Side-chain preferences of a nanobody interface with a phage tail protein

An arginine projects from a helix of the target, a phage tail protein from Hyphomicrobiales, and is met by aspartates, a serine and a tyrosine from CDR2 of the starting nanobody. The rest of the site lies mostly on strands, which offer both nonpolar side chains and hydrogen-bonding groups. All structures and binding effects described here are computed, and none is measured.

The target sequence, which may represent one domain of the protein, is: MSIWDLHYNALYSSPLAVDAVLVVACGDPPRTIRAFDKTAPKTISFQSGDVLTIAPAAMVRASDLADVDPADLRDAQLTLNGKTWRVVNHQPVPAPTGEAGGEIMLMLSEV

The starting nanobody is: EVKLVESGGGLVQPGGSLRLSCAASGGTYSIYNDGWYRQTPGKQRDLVADIDSGGSTYYGDSVKGRFTISRDNTKNTVYLQMNSLKPEDTAVYYCARIVFIFGEGYVYLLDYWGQGTQVTVSS

Modelled complex:
Amino acid sequence: MSIWDLHYNALYSSPLAVDAVLVVACGDPPRTIRAFDKTAPKTISFQSGDVLTIAPAAMVRASDLADVDPADLRDAQLTLNGKTWRVVNHQPVPAPTGEAGGEIMLMLSEV
Amino acid sequence: EVKLVESGGGLVQPGGSLRLSCAASGGTYSIYNDGWYRQTPGKQRDLVADIDSGGSTYYGDSVKGRFTISRDNTKNTVYLQMNSLKPEDTAVYYCARIVFIFGEGYVYLLDYWGQGTQVTVSS
């Protein structure tokens, strides 16, 4: 177990994280994982006329998804803070040294 | 900047098939979803199917098993094969590329849309 695993375990046990319920595939049992809620919407306009929104997202530990085939996340649903979201994409966020699995940003869409 | 051009729409009888194409040009992004959305008058665009940059697919419940999304990276073109078409599939179909940009602990979303192609399923 790396020092980064200890760091992430401590971070996600803090009151800043929330319990989230993940259902990876139809018929799978729900699992509870710790997540940082990044679902607040925001829209940003650029001078070029392009419009960016902040996508609803959640950050989770990679270790909590170690048994999950990334392709199966396309059907997954995540419930946190009373709202259910569909997982539409994901982005690994490795530890700074690359020594641990790090975190995964889950990109969400309303169901 | 990404430009998307749809083709392949038309009139078809129930039970028939159509194949939609979406040719993309411009823009270089590492994380994105290409997808097909459909809209009937007075309603919001509904996601029909999408495919991420890694090739994983998603289908809406009403089209699962009947529609297949695919991408040819050499042509930068996304396809929607629509089989066993029903009258409720009648809509304007839009191609979209949804780009995800990671920065400052957030994910930014930038979307590009085609002009739409009409699909009509009627006997």
């Amino acid at each position: 177990m790396s020092i980064w695993d200890l760091h992430y375990n401590a971070l996600y046990s803090s009151p800043l994280a929330v319990d989230a319920v993940l259902v990876v595939a139809c018929g799978d049992p729900p699992r509870t994982i710790r997540a940082f809620d990044k679902t607040a919407p925001k829209t940003i306009s650029f001078q070029s006329g392009d419009v960016l929104t902040i996508a609803p997202a959640a950050m989770v530990r990679a270790s909590d998804l170690a048994d999950v085939d990334p392709a199966d996340l396309r059907d997954a649903q995540l419930t946190l803070n009373g709202k259910t979201w569909r997982v539409v994409n994901h982005q690994p966020v490795p530890a700074p040294t690359g020594e641990a699995g790090g975190e995964i940003m889950l990109m969400l869409s309303e169901v | 900047e990404v430009k998307l051009v749809e083709s392949g729409g038309g009139l078809v009888q129930p039970g028939g098939s159509l194949r939609l194409s979406c040719a993309a040009s411009g823009g270089t992004y590492s994380i994105y979803n290409d997808g097909w959305y459909r809209q009937t008058p007075g309603k919001q665009r509904d996601l029909v199917a999408d495919i991420d940059s890694g090739g994983s697919t998603y289908y809406g419940d009403s089209v699962k098993g009947r529609f297949t999304i695919s991408r040819d990276n050499t042509k930068n073109t996304v396809y929607l094969q629509m089989n066993s078409l029903k009258p409720e599939d009648t809509a304007v179909y839009y191609c979209a590329r949804i780009v995800f940009i990671f920065g400052e602990g957030y994910v930014y979303l930038l979307d590009y849309w085609g002009q739409g192609t009409q699909v009509t399923v009627s006997s």

Residues are numbered sequentially along each chain, without an antibody numbering scheme. The arginine is target R74, which forms salt bridges with binder D50 and D52. CDR1 reaches target V88, N89 and Q91, while CDR3 pairs its backbone with target T53 and A55 and covers target M105 and M107. Each step edits the binder and is compared with the baseline, the best design up to that point.

The first step makes the edit Y58G in CDR2, and predicted affinity falls sharply. In the baseline, the tyrosine lies against target R74 and R86. An aromatic ring suits the flat, charged ends of arginine side chains, and glycine presumably gives up that surface while loosening the backbone. The variant cannot be placed reliably on the target, and the tyrosine stays.

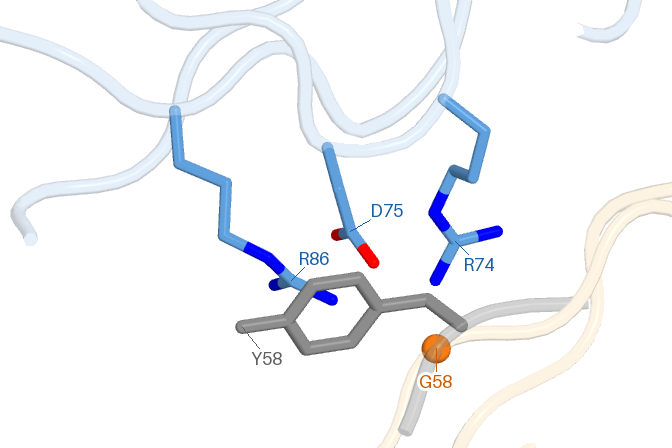
The Y58G edit is shown with the old side chain in gray, the new residue in orange, and target R74, D75 and R86 in blue. These views use one predicted model apiece and draw its polar contacts as dashes; the discussion ignores those that don't recur across predictions.

The pair Y32N/Y58F is predicted to diminish binding greatly. Binder Y32, in CDR1, only grazes target N89, and phenylalanine at 58 retains the ring that faces target R74 and R86 but lacks the hydroxyl. That hydroxyl may matter, or Y32 may support its own loop. With no dependable model of the complex and neither edit tried alone, the cause remains open.

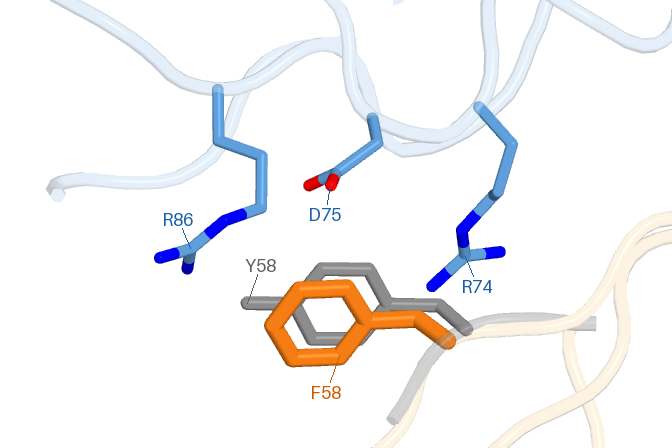
Y58F is shown beside target R74, D75 and R86.

With L110E in CDR3, predicted affinity is essentially unchanged. The leucine has only marginal contact with target V51 and L52, and the glutamate brushes L52 just as lightly. A position so peripheral can probably leave a charge in water at little cost. The edit is not carried forward.

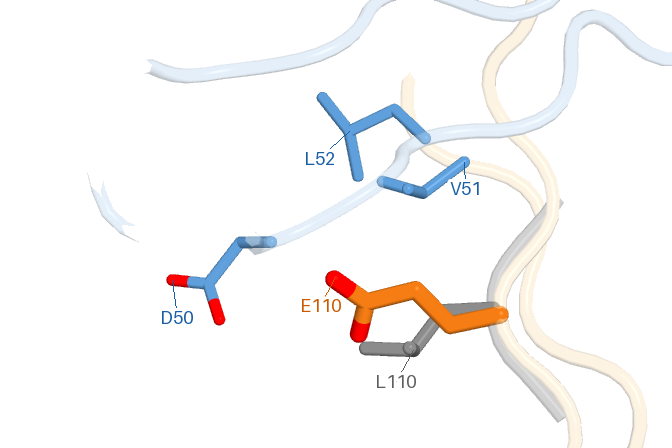
L110E is shown near target D50, V51 and L52.

The next step, V107W in CDR3, makes the modelled interaction much weaker. The valine bonds backbone to backbone with target A55 and fits its side chain against A55, M105 and M107. No trustworthy arrangement emerges for the variant, but the large indole plausibly overfills this space and holds the two backbones apart.

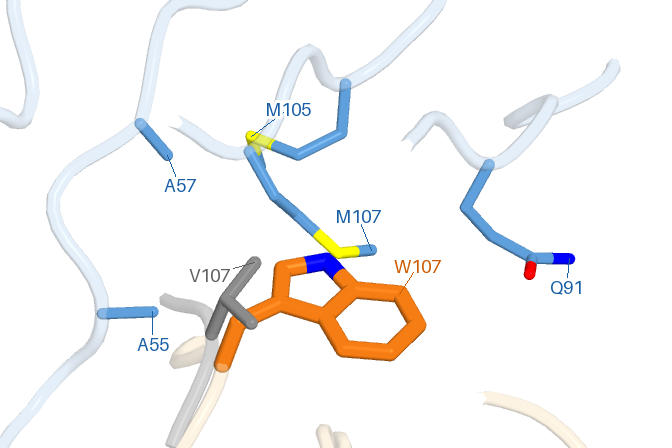
V107W is shown among target A55, A57, Q91, M105 and M107.

At the same position, V107M also lowers predicted affinity steeply. Methionine is nonpolar and flexible, yet its variant has no well-defined place on the target. Taken with the tryptophan result, this suggests that the space beside target A55, M105 and M107 calls for a short side chain. Valine, whose branched shape also favors an extended backbone, is retained.

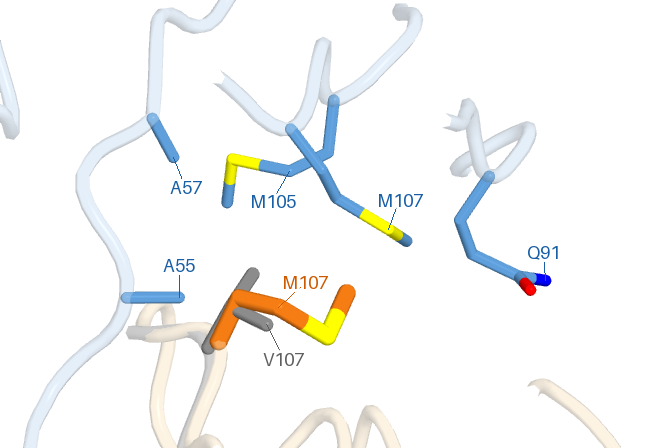
V107M is shown with target A55, A57, Q91, M105 and M107.

When L109I/L110V is introduced into CDR3, predicted affinity falls far below the baseline. Binder L109 makes a main-chain hydrogen bond with the backbone of target T53 and rests on A55, whereas L110 is peripheral. Both replacements branch closer to the backbone than leucine does, which might disturb the pairing, although the resulting complex is too uncertain to show this.

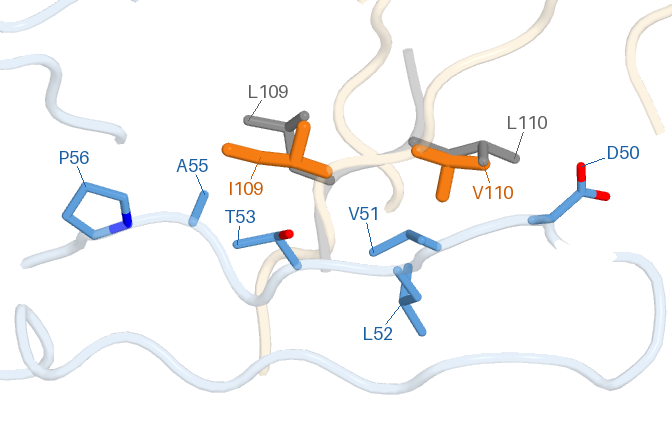
L109I/L110V is shown along target V51, L52, T53, A55 and P56.

Combining CDR2 and CDR3 edits in D52E/L109I weakens the modelled interaction. Glutamate preserves the charge that binder D52 presents to target R74 but extends it by a methylene group, possibly spoiling the salt bridge. No reliable geometry is available to check this. L109I, opposite target T53 and A55, is shared with the previous step, which makes it a suspect without isolating its effect.

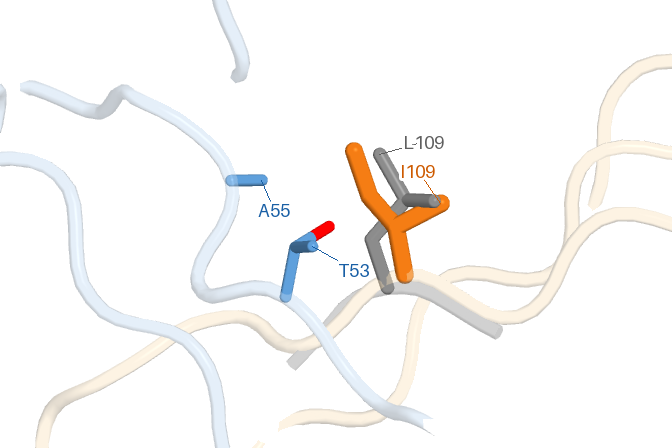
L109I is shown opposite target T53 and A55.

The step N33I/F100I is predicted to diminish binding. In CDR1, N33 hydrogen-bonds to target N89 and the backbone of V88, and in CDR3, F100 covers target V88, N89 and M107. An isoleucine side chain offers neither the amide's hydrogen bonds nor the ring's breadth. Either loss could account for the result, and the variant's placement is unresolved.

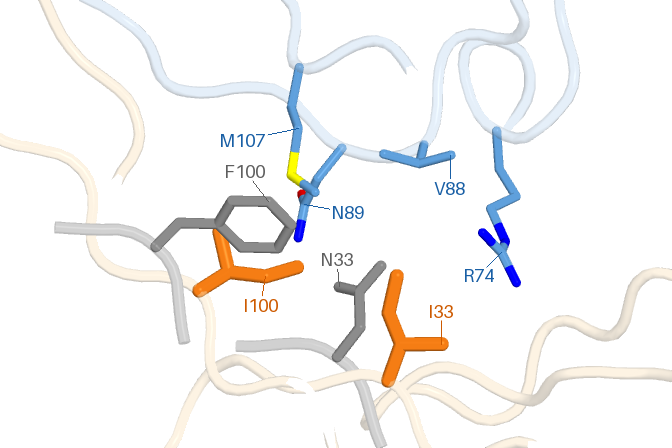
N33I/F100I is shown with target R74, V88, N89 and M107.

For Y32K/S56I, predicted affinity drops by a wide margin. Binder Y32 is at the fringe of target N89, while S56 in CDR2 sits against R74. A branched, nonpolar side chain may fit poorly beside that arginine, or the lysine may unsettle CDR1. The variant yields no credible bound structure to separate these readings, and the starting design remains the baseline.

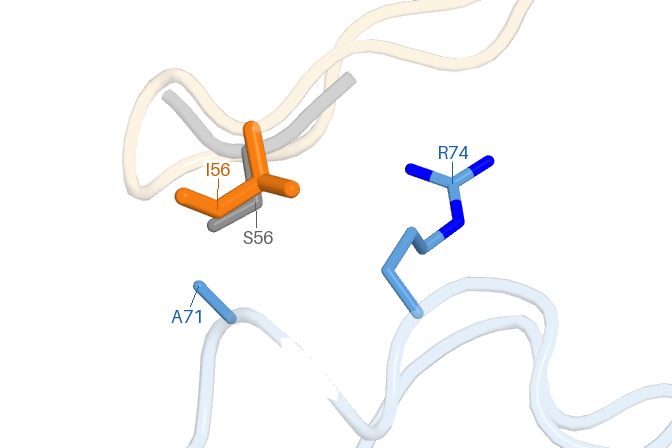
S56I is shown next to target A71 and R74.

With N33P/L109E, the modelled interaction gets much weaker. Proline constrains CDR1 and removes the amide that bonds to target V88 and N89. Glutamate brings a negative charge to the position opposite target T53 and A55. Both are plausible liabilities, but this is inferred from the baseline, since the variant's own contacts cannot be established.

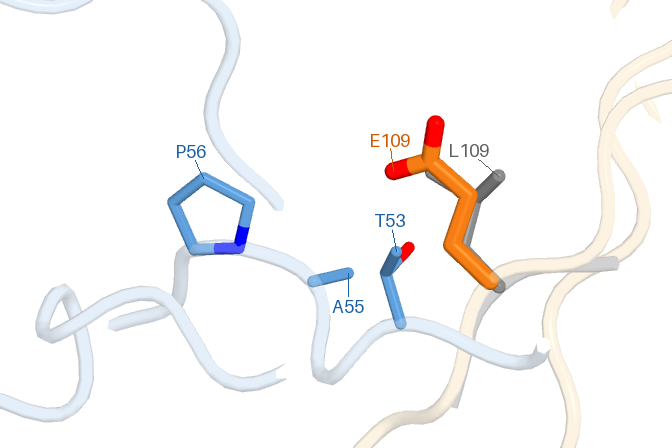
L109E is shown beside target T53, A55 and P56.

The next step makes F102I/L109R in CDR3, and predicted affinity rises sharply. Where F102 contacts only target M105, I102 reaches Q91, M105 and M107. R109 keeps the backbone bond to target T53 and the contact with A55. Elsewhere, binder F100 gains contact with target A55, and binder V107 with target A57, suggesting that the whole loop seats more closely. The contacts reveal no role for the new charge, and neither edit can be credited alone. Both enter the baseline.

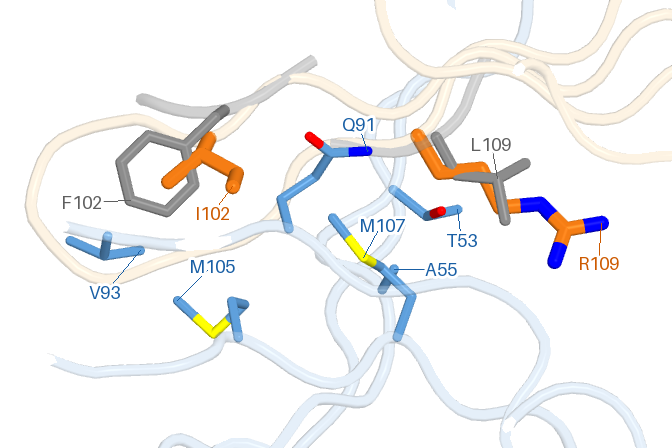
F102I/L109R is shown with target T53, A55, Q91, M105 and M107.

On this baseline, F100V is predicted to diminish binding severely. The phenylalanine spans target A55, N89 and M107, linking the region of backbone pairing to the region met by CDR1. Valine is probably too small to do so, and its complex is not modelled with confidence. This agrees with the earlier loss involving F100I, and the ring is kept.

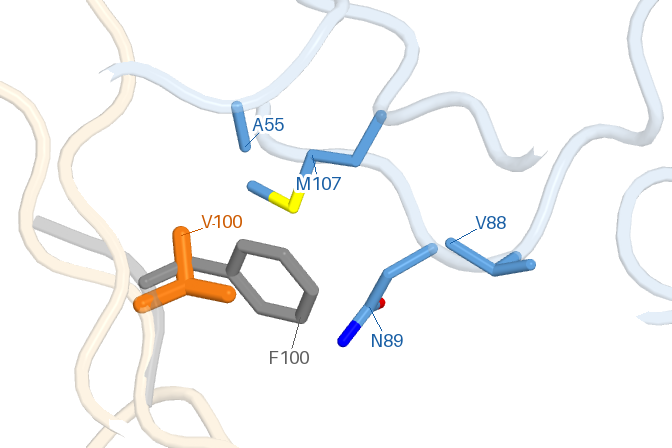
F100V is shown among target A55, V88, N89 and M107.

Introducing S56R/Y108I makes the modelled interaction stronger. In CDR2, R56 retains the serine's contact and backbone hydrogen bond with target R74 and extends to P70, A71 and H90. In CDR3, I108 still touches target L52 but gives up I54, and binder G105 loses its backbone bond to target K38. The arginine's wider reach seems likely to outweigh these losses, though the edits are not tested separately. The pair is carried forward.

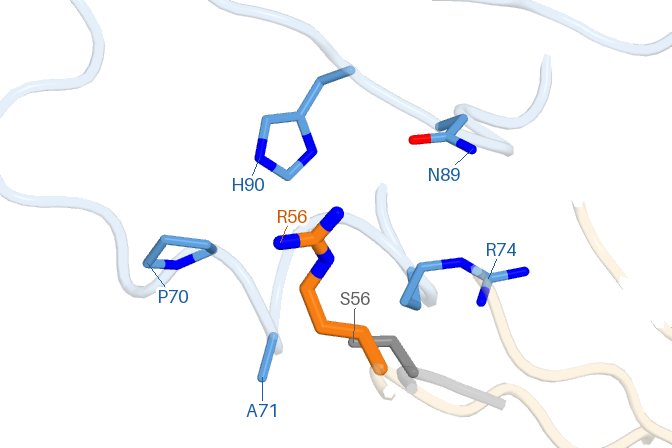
S56R is shown with target P70, A71, R74, N89 and H90.

The single edit S53N in CDR2 is predicted to boost binding. The serine has no consistent contact with the target, whereas the longer asparagine hydrogen-bonds to target N89, already a partner of binder N33. Amides can both donate and accept hydrogen bonds, so they pair readily, and the added bond is the likely source of the gain. N53 joins the baseline.

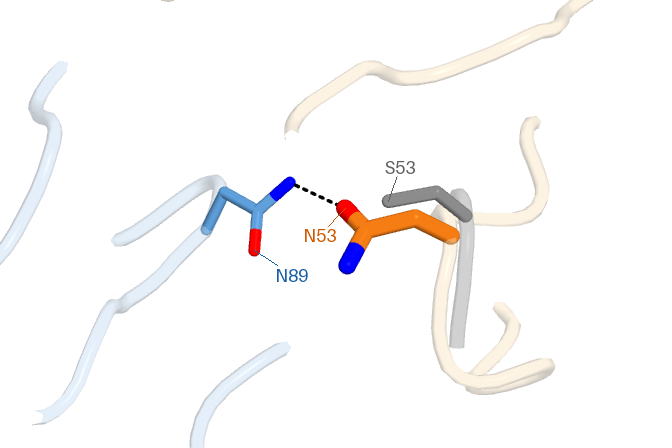
S53N is shown beside target N89.

Under N33Q/N53Q, predicted affinity falls. Both glutamines still bond to target N89, and Q33 keeps the bond to the V88 backbone while adding some packing against N89. The contacts therefore do not explain the loss. Longer side chains may pay more in strain or lost flexibility to make the same bonds. The asparagines are retained.

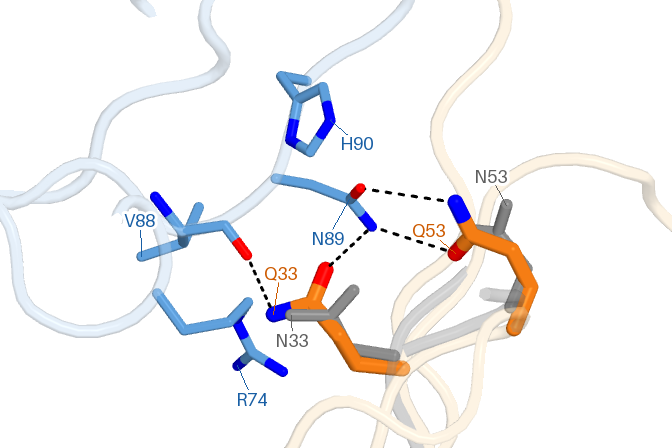
N33Q/N53Q is shown with target R74, V88, N89 and H90.

The step D52T/Y106E leaves the modelled interaction about as strong as before. Binder T52 loses the salt bridge to target R74 but lies against R74 and N89. In CDR3, E106 maintains the tyrosine's contact with target I54 and adds a salt bridge to K42. Binder R56 trades its contacts with target P70 and H90, and its backbone bond to R74, for a salt bridge to D72, while binder G105 regains its bond to target K38. Gains and losses appear to cancel, and the baseline stands.

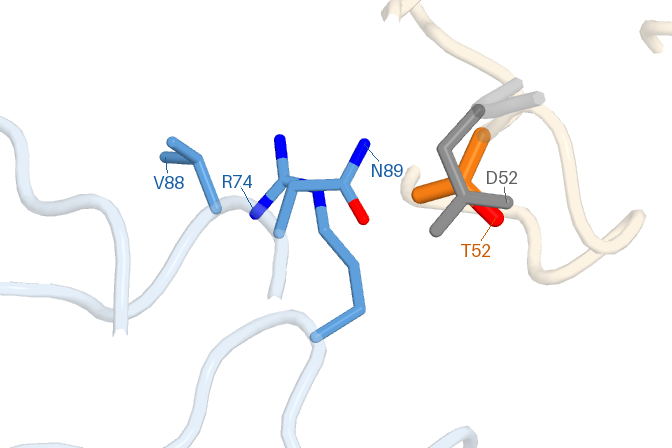
D52T is shown near target R74, V88 and N89.

The best design overall carries S53N/S56R/F102I/Y108I/L109R. Its interface is modelled with confidence, and its predicted binding is far stronger than that of the start. Its sequence is: EVKLVESGGGLVQPGGSLRLSCAASGGTYSIYNDGWYRQTPGKQRDLVADIDNGGRTYYGDSVKGRFTISRDNTKNTVYLQMNSLKPEDTAVYYCARIVFIIGEGYVIRLDYWGQGTQVTVSS

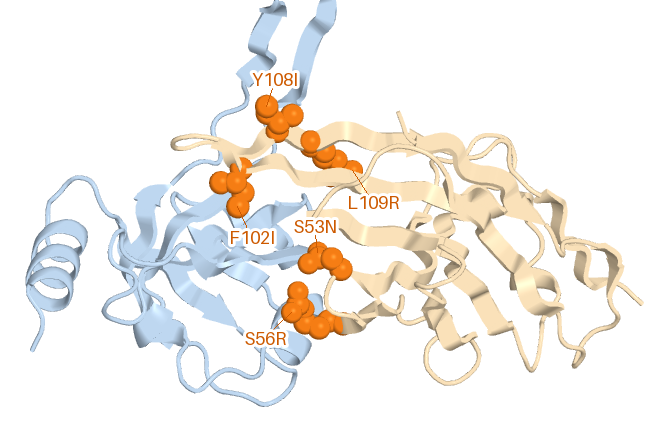
The whole final complex is shown with the target in pale blue, the binder in pale orange, and the side chains that differ from the start as orange spheres.

The predictions favor a binder that surrounds target R74, using acidic side chains at binder positions 50 and 52, a tyrosine at 58 and a long arginine at 56. The charge at 52 appears negotiable, at least alongside Y106E. Target N89 is best served by short amides, with asparagine at binder positions 33 and 53 preferred to a pair of glutamines.

In CDR3, the predictions favor backbone pairing from binder positions 107 and 109 to target A55 and T53, together with nonpolar side chains sized to the surface around target M105 and M107. This means a broad phenylalanine at 100, a small valine at 107, and isoleucine at 102 in combination with arginine at 109. Position 110 tolerates a charge. The clearest things to avoid are stripping the side chain from 58, shrinking 100 and enlarging 107. Replacing the amide at 33 with a nonpolar residue, or placing isoleucine at 56 or isoleucine or glutamate at 109, also looks unfavorable, although that evidence comes only from paired edits.